# Side-chain changes in a nanobody directed at a Bacteroidota amidase

The target site on this N-acetylmuramoyl-L-alanine amidase from Bacteroidota poses a mixed chemical problem. It combines aromatic rings, charges of both signs and loops with accessible backbone, so a binder must cover nonpolar surface without leaving buried polar groups unpaired. The binder here is a 116-residue nanobody (VHH).

Target sequence: MKRVWWIVAALTALAIGGTMTTIKIDNIVASLPKGKGAYKRRTLSSITGIVVHHSAADSGTPTAIANYHISRGWPGIGYHFVISPDGTVNQTNDLESISYHVGYYNTTYVGICLIGHLSKHPPTPLQMDSLRGVIKHVKSTVGKELVVKGHRDLAATECPGNMMDLKKI

Starting binder sequence: EVKLVESGGGLVQPGGSLRLSCAASGSIEAFDNMGWYRQTPGKQRDLVADINEEERTKYGDSVKGRFTISRDNTKNTVYLQMNSLKPEDTAVYYCYGDEDFYPNYWGQGTQVTVSS

Predicted complex (target, then binder):
Amino acid sequence: MKRVWWIVAALTALAIGGTMTTIKIDNIVASLPKGKGAYKRRTLSSITGIVVHHSAADSGTPTAIANYHISRGWPGIGYHFVISPDGTVNQTNDLESISYHVGYYNTTYVGICLIGHLSKHPPTPLQMDSLRGVIKHVKSTVGKELVVKGHRDLAATECPGNMMDLKKI
Amino acid sequence: EVKLVESGGGLVQPGGSLRLSCAASGSIEAFDNMGWYRQTPGKQRDLVADINEEERTKYGDSVKGRFTISRDNTKNTVYLQMNSLKPEDTAVYYCYGDEDFYPNYWGQGTQVTVSS
């Protein structure tokens, strides 16, 4: 059986040379560790927003996060996307999954996690570029405008860190 | 399984005060966040106040400066002090607990009515 790999293009046109820049998203949902049960499902049309998180650690992988969330009894990793310091983007849940990342707002928000302690330093320039690309990708896939918030806009938390500047998105 | 029970709702005049309590039937140490949402008929629940285990708080815009949330882990209870109440504060108030962003635990709700 052939593995289906989706490379989703976020179209960024540079004026010089007329080239288009595409975002590369590695969809790793099928290869990640899984816990017991499954996340509840939603339609894409029920999505109203995107919430930005940080891992609050300067190292880690989607697999390490998944194992941690599983050890807490969850079906798997809670985020929909994870962005590494080098700007690598991993999709970690289908958008239709009501996965655990923001409590009550799980039902309507897509969660994007940046690996890093963003109370101690800003995200890398590559992470910011990737974050903008993933946000554009999600809006395009859902087919409507979405609000973009930090976790602290929705709950009593410091996440995504005070050096993650949401205005630069 | 922890159960959450709200108390302290009722009828109050505009400008009055109420204090809501949310008592848990067991330990709340598993909850990173606890707090209150409110709902009027035909609308989604709105955040009123949220408090984490470090006592950081977040308030809904319409209640900021008038409402105060506090948490007493020794009594497994969360409190909401509501001052300067307005008719627009009339709603069912739900206590919740949030364990690492899920599972959400909800109380049954308590009615608050602000009316002259």

All structures and all shifts in binding are computed predictions, and none has been checked by experiment. Each variant is made from, and compared with, the best design so far, called the template. Numbering is sequential along each chain and follows no antibody scheme.

## D98Y

Binder D98, in CDR3, only grazes target G103 and Y104. Relative to the template, D98Y is predicted to make the nanobody a far poorer binder. The variant cannot be placed reliably on the target, so its contacts are unknown. The position may lack room for a ring, or the aspartate may help to shape CDR3.

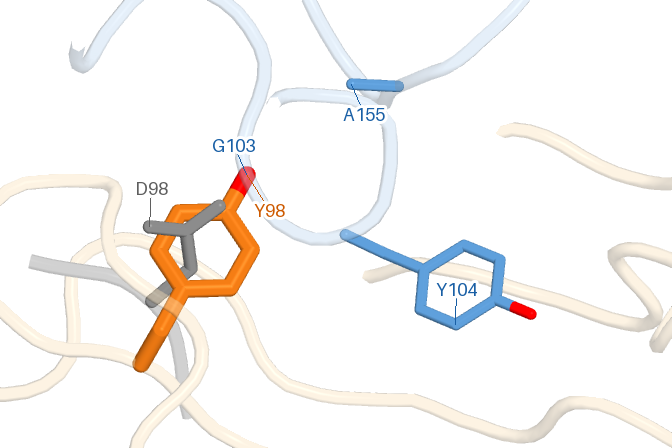
D98Y is shown with the old side chain in gray, the new one in orange, and target G103, Y104 and A155 in blue. Here and below, any dashes link polar atoms that lie close in one sampled model; a bond that most other predictions lack is treated as absent in the text.

## D100E

Binder D100, in CDR3, lies against target R72 and W74 and forms a salt bridge with the arginine. With D100E, predicted binding deteriorates. Glutamate keeps the charge but makes only marginal contact with either residue, which suggests that the extra methylene leaves the acid poorly seated.

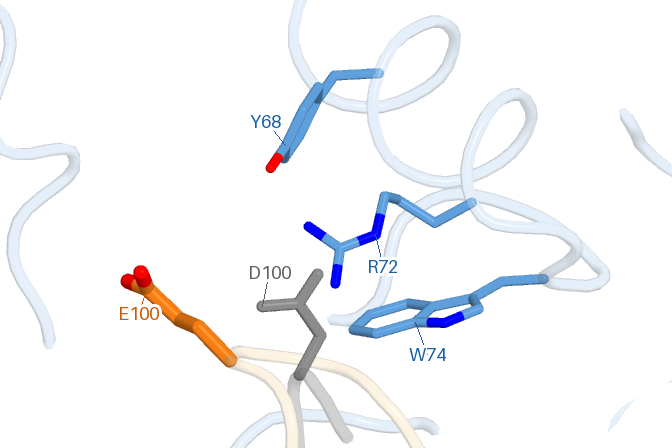
D100E is shown with target Y68, R72 and W74.

## K58L

Binder K58, in CDR2, rests on target D153, A155 and A156. Under K58L, the interface is expected to become stronger, and this variant becomes the template. Leucine keeps both alanine contacts and exchanges target D153 for L154. A branched hydrocarbon probably suits this nonpolar patch, and it avoids the cost of partly burying a charge.

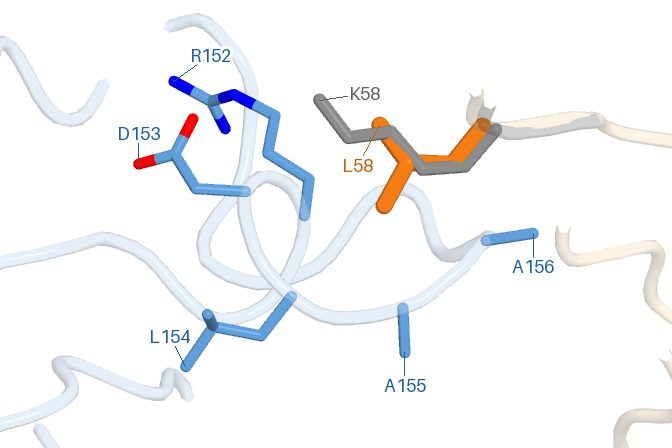
K58L is shown with target R152, D153, L154, A155 and A156.

## I28L

Binder I28, in CDR1, has no persistent contact with the target. Introducing I28L leaves predicted affinity about the same, and the change is not kept. Leucine also stays clear of the target, which probably explains the tolerance. Elsewhere, binder F101 gains contact with target V102, while binder N52 loses its packing against target A156.

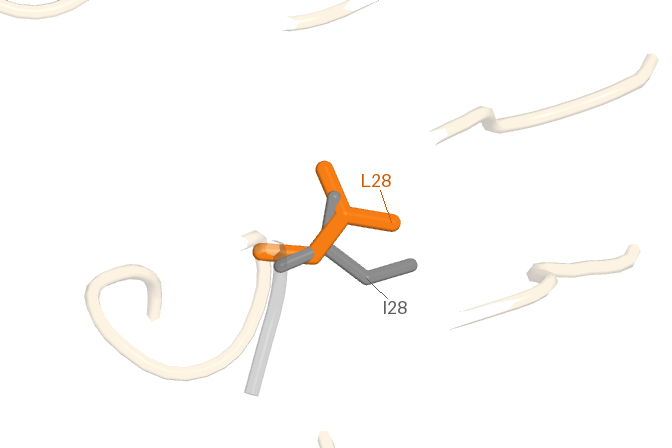
I28L is shown with no target residue near enough to be drawn.

## F101L

Binder F101, in CDR3, sits against target W74, H101 and H151, with backbone hydrogen bonds to target G103 and N106. F101L is predicted to be affinity-preserving, and the template stays as it is. Leucine loses target H151 but retains the other contacts, including both hydrogen bonds. An aromatic ring therefore seems dispensable here.

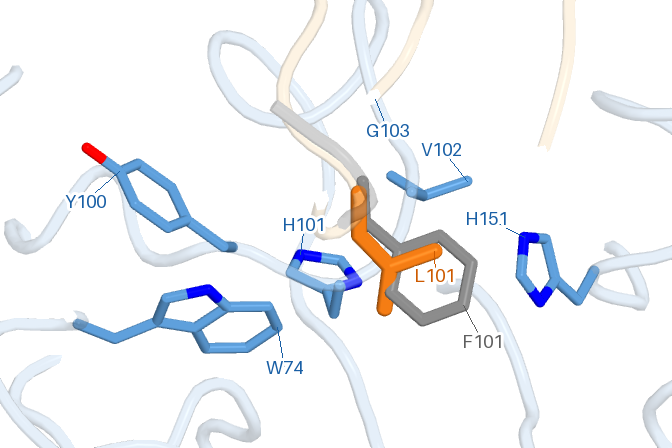
F101L is shown with target W74, Y100, H101, V102, G103 and H151.

## L58Y

Binder L58 covers target L154, A155 and A156. The prediction for L58Y is a large loss of binding, and leucine is retained. No dependable model of the complex emerges. Tyrosine is plausibly too bulky and rigid for a space that accommodates leucine or the flexible lysine.

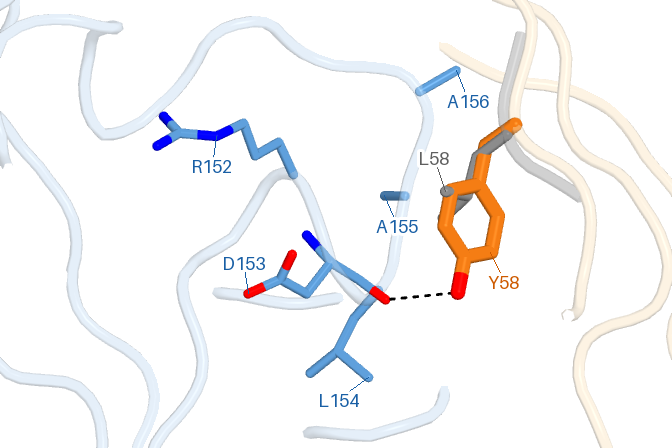
L58Y is shown with target R152, D153, L154, A155 and A156.

## N52H

Binder N52, in CDR2, touches target A156 and hydrogen-bonds to its backbone. Relative to the template, N52H yields a poorer predicted binder. Histidine loses the hydrogen bond and only brushes the alanine. Its ring probably cannot put a polar atom where the smaller amide does.

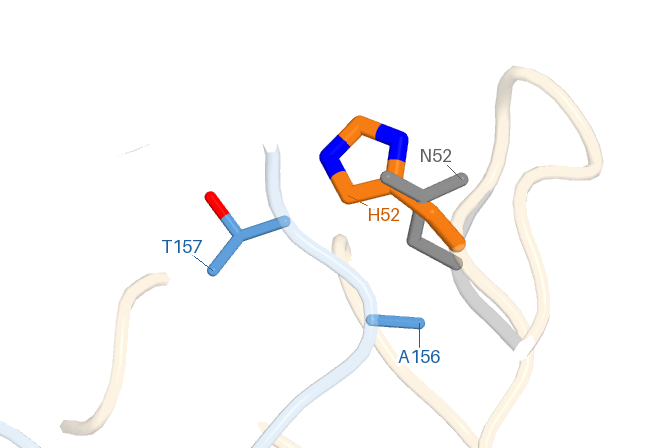
N52H is shown with target A156 and T157.

## P103F

Binder P103, in CDR3, lies against target G103 and Y104. With P103F, predicted binding remains essentially unchanged, and proline stays in the template. Phenylalanine makes no lasting contact with the target. The proline contacts may thus contribute little in this template.

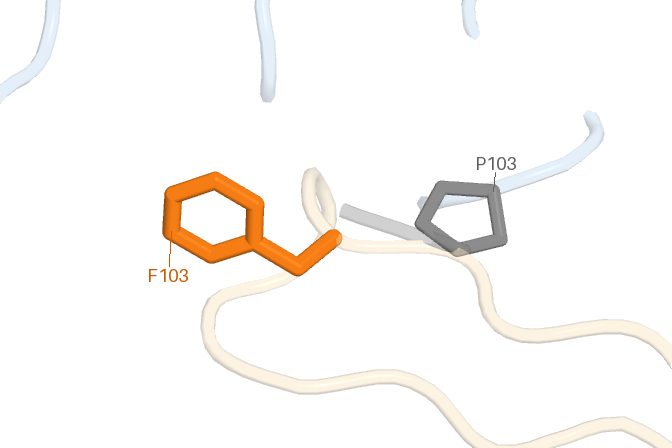
P103F is shown with the old binder superimposed on the new pose and no target residue close enough to be drawn.

## D100Y

In the current template, binder D100 pairs with target R72 and rests on target W74. Under D100Y, the modelled interface is neither clearly stronger nor weaker, and aspartate is kept. Tyrosine gives up the salt bridge but still lies against the tryptophan. Aromatic packing may offset the lost charge pair, whereas glutamate preserves neither interaction well.

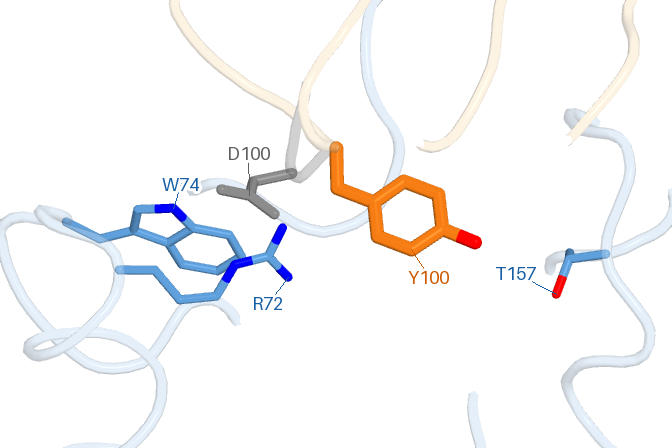
D100Y is shown with target R72, W74 and T157.

## F101H

This change places an imidazole at binder F101, whose ring meets target W74, H101 and H151. Introducing F101H has little effect on computed affinity, and it is not carried forward. Histidine packs only against target H101, but the backbone hydrogen bonds to target G103 and N106 survive. As with leucine, these shared interactions may be enough to hold the loop in place.

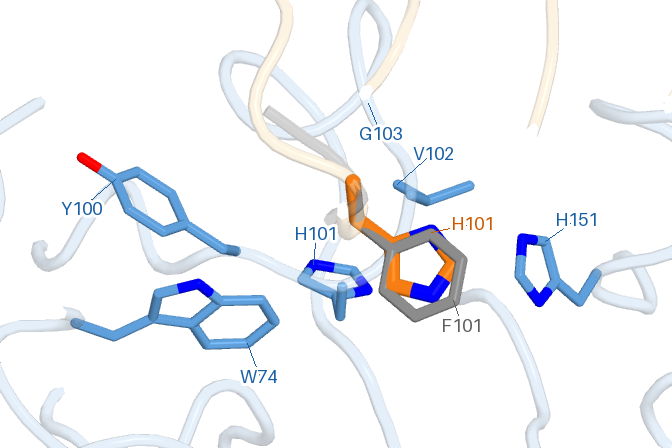
F101H is shown with target W74, Y100, H101, V102, G103 and H151.

## R56H

Binder R56, in CDR2, runs along target A156, T157 and E158. R56H is predicted to be affinity-lowering. Histidine retains contact with target E158 alone. Being shorter and mostly neutral, it probably neither spans this loop nor complements the glutamate as well as arginine does.

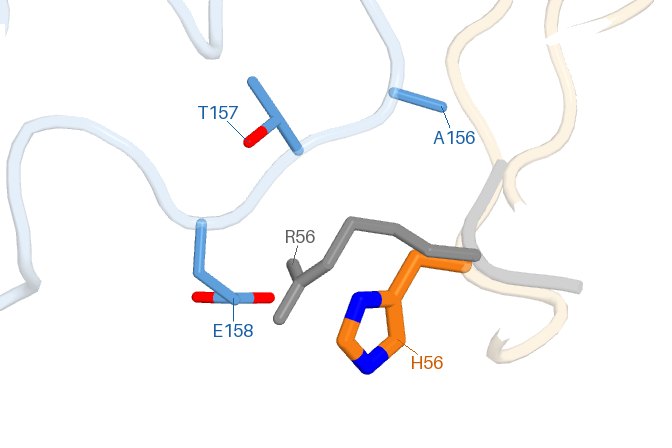
R56H is shown with target A156, T157 and E158.

## D50I

Binder D50, in CDR2, sits against target A156 and hydrogen-bonds to its backbone. The computed result for D50I is a large loss of binding. Isoleucine still touches the alanine but cannot supply the hydrogen bond.

The effects spread: binder N33 loses its own bond to target A156, binder N52 no longer packs there, and binder D100 leaves target W74. New contacts from the binder E99 backbone to target R72, and from binder F101 to target V102 and G103, do not compensate. The aspartate appears to organize a polar network around the target loop.

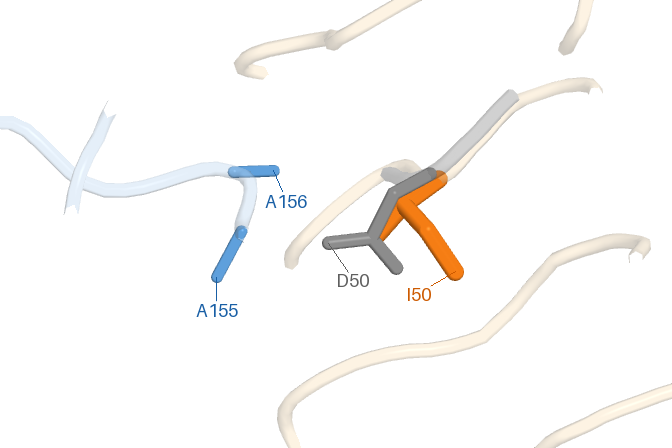
D50I is shown with target A155 and A156.

## T57D

Binder T57, in CDR2, makes only glancing contact with target A156. T57D gives a binder predicted to be roughly equivalent to the template, and it is not adopted. Aspartate is just as peripheral, which may explain the tolerance. Neighbouring binder R56 gains a hydrogen bond to the backbone of target T157, without evident benefit.

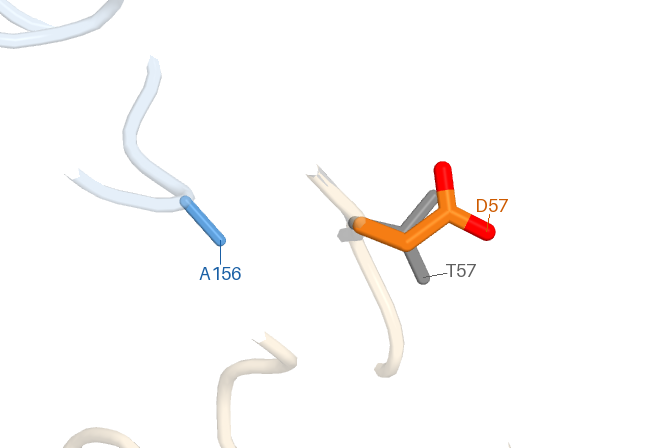
T57D is shown with target A156.

## N33Q

Binder N33, in CDR1, hydrogen-bonds to the backbone of target A156. With N33Q, modelled binding worsens. Glutamine forms the same bond, so the contacts do not explain the result. One possibility is that the longer, more flexible side chain costs more to hold in position.

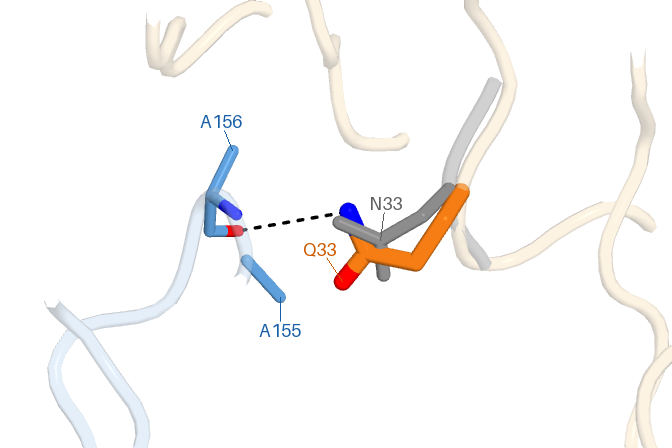
N33Q is shown with target A155 and A156.

## F101R

This change puts a positive charge at binder F101, which is flanked by target W74, H101 and H151. Under F101R, the interface is predicted to strengthen, and K58L+F101R becomes the template.

Arginine keeps both histidine contacts and the backbone bond to target N106, and it adds a hydrogen bond to target Y79. The packing against target W74 and the backbone bond to target G103 are absent from this model. The gain probably reflects a long side chain reaching a polar partner that phenylalanine, leucine and histidine do not engage.

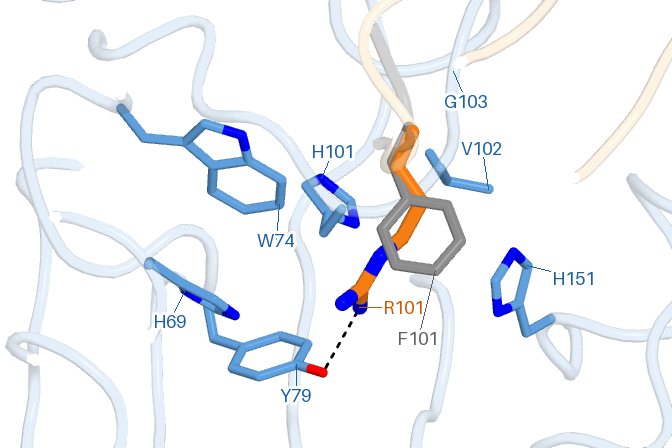
F101R is shown with target H69, W74, Y79, H101, V102, G103 and H151.

## D98Y on K58L+F101R

In this template, binder D98 only skims target G103. Introducing D98Y sharply decreases predicted affinity. Tyrosine does pack against the glycine, so the contacts alone do not account for the loss. The same outcome on two templates suggests that the aspartate supports the CDR3 conformation, or that a large ring disturbs it.

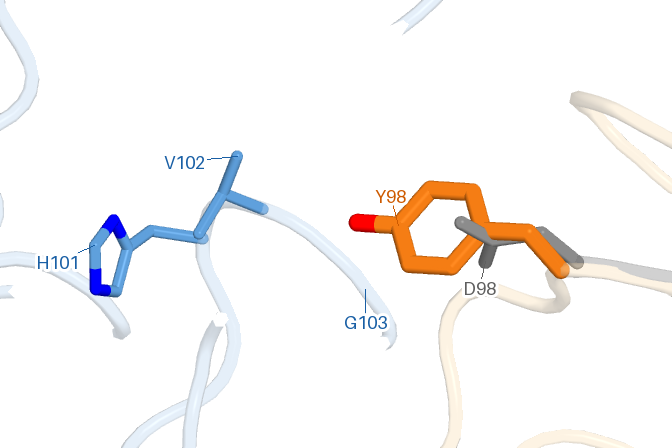
D98Y is shown with target H101, V102 and G103.

## Y102G

Binder Y102, in CDR3, leans on target Y100. The prediction for Y102G is a gain in binding, and the change joins the template. Glycine itself only lightly touches target Y100, G103 and N106, but other residues make new contacts: binder Y96 with target Y104, binder R101 with target V102, and binder P103 with target Y100. Removing the ring and freeing the backbone probably lets CDR3 settle more closely onto the target.

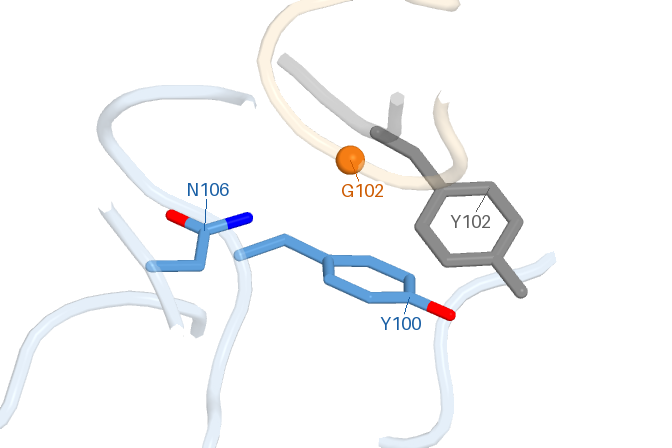
Y102G is shown with target Y100 and N106.

## K58L+F101R+Y102G

The best design overall is K58L+F101R+Y102G. It is predicted to bind far better than the starting nanobody, and its interface is modelled with confidence.

Final binder sequence: EVKLVESGGGLVQPGGSLRLSCAASGSIEAFDNMGWYRQTPGKQRDLVADINEEERTLYGDSVKGRFTISRDNTKNTVYLQMNSLKPEDTAVYYCYGDEDRGPNYWGQGTQVTVSS

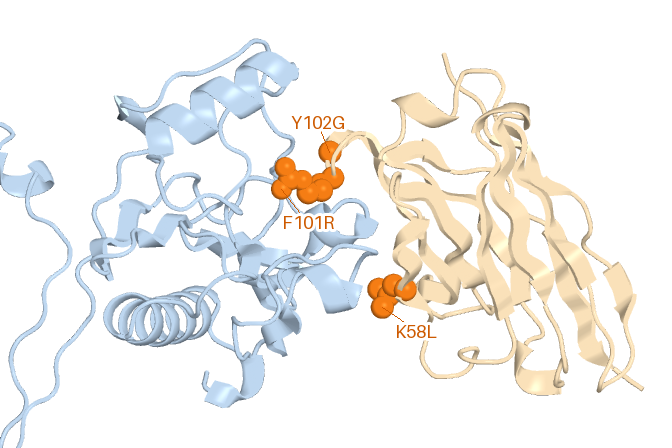
The whole final complex is shown with the target in pale blue, the binder in pale orange, and the changes K58L+F101R+Y102G as orange spheres.

## What the predictions favor

Around target A156, the predictions favor short polar side chains at binder N33, D50 and N52, all of which hydrogen-bond to that residue's backbone. Beside them, position 58 is best served by a medium-sized aliphatic residue covering target L154 to A156, and position 56 by an arginine reaching target T157 and E158.

In CDR3, binder position 101 tolerates several side chains, but the preferred one is arginine, which reaches target Y79. In the final model its backbone bonds to both target G103 and N106. Glycine is favored over tyrosine at binder position 102, and position 100 accepts aspartate or tyrosine, both of which contact target W74. Binder Y37, Y96 and W106 gather around target Y104, although no variant tests their contribution. The changes tried at binder positions 28, 57 and 103 make little predicted difference.

The changes most to avoid in the binder are tyrosine at 58 or 98 and a nonpolar replacement such as isoleucine at 50. The predictions also disfavor lengthening N33 or D100 by a methylene, and placing histidine at 52 or 56.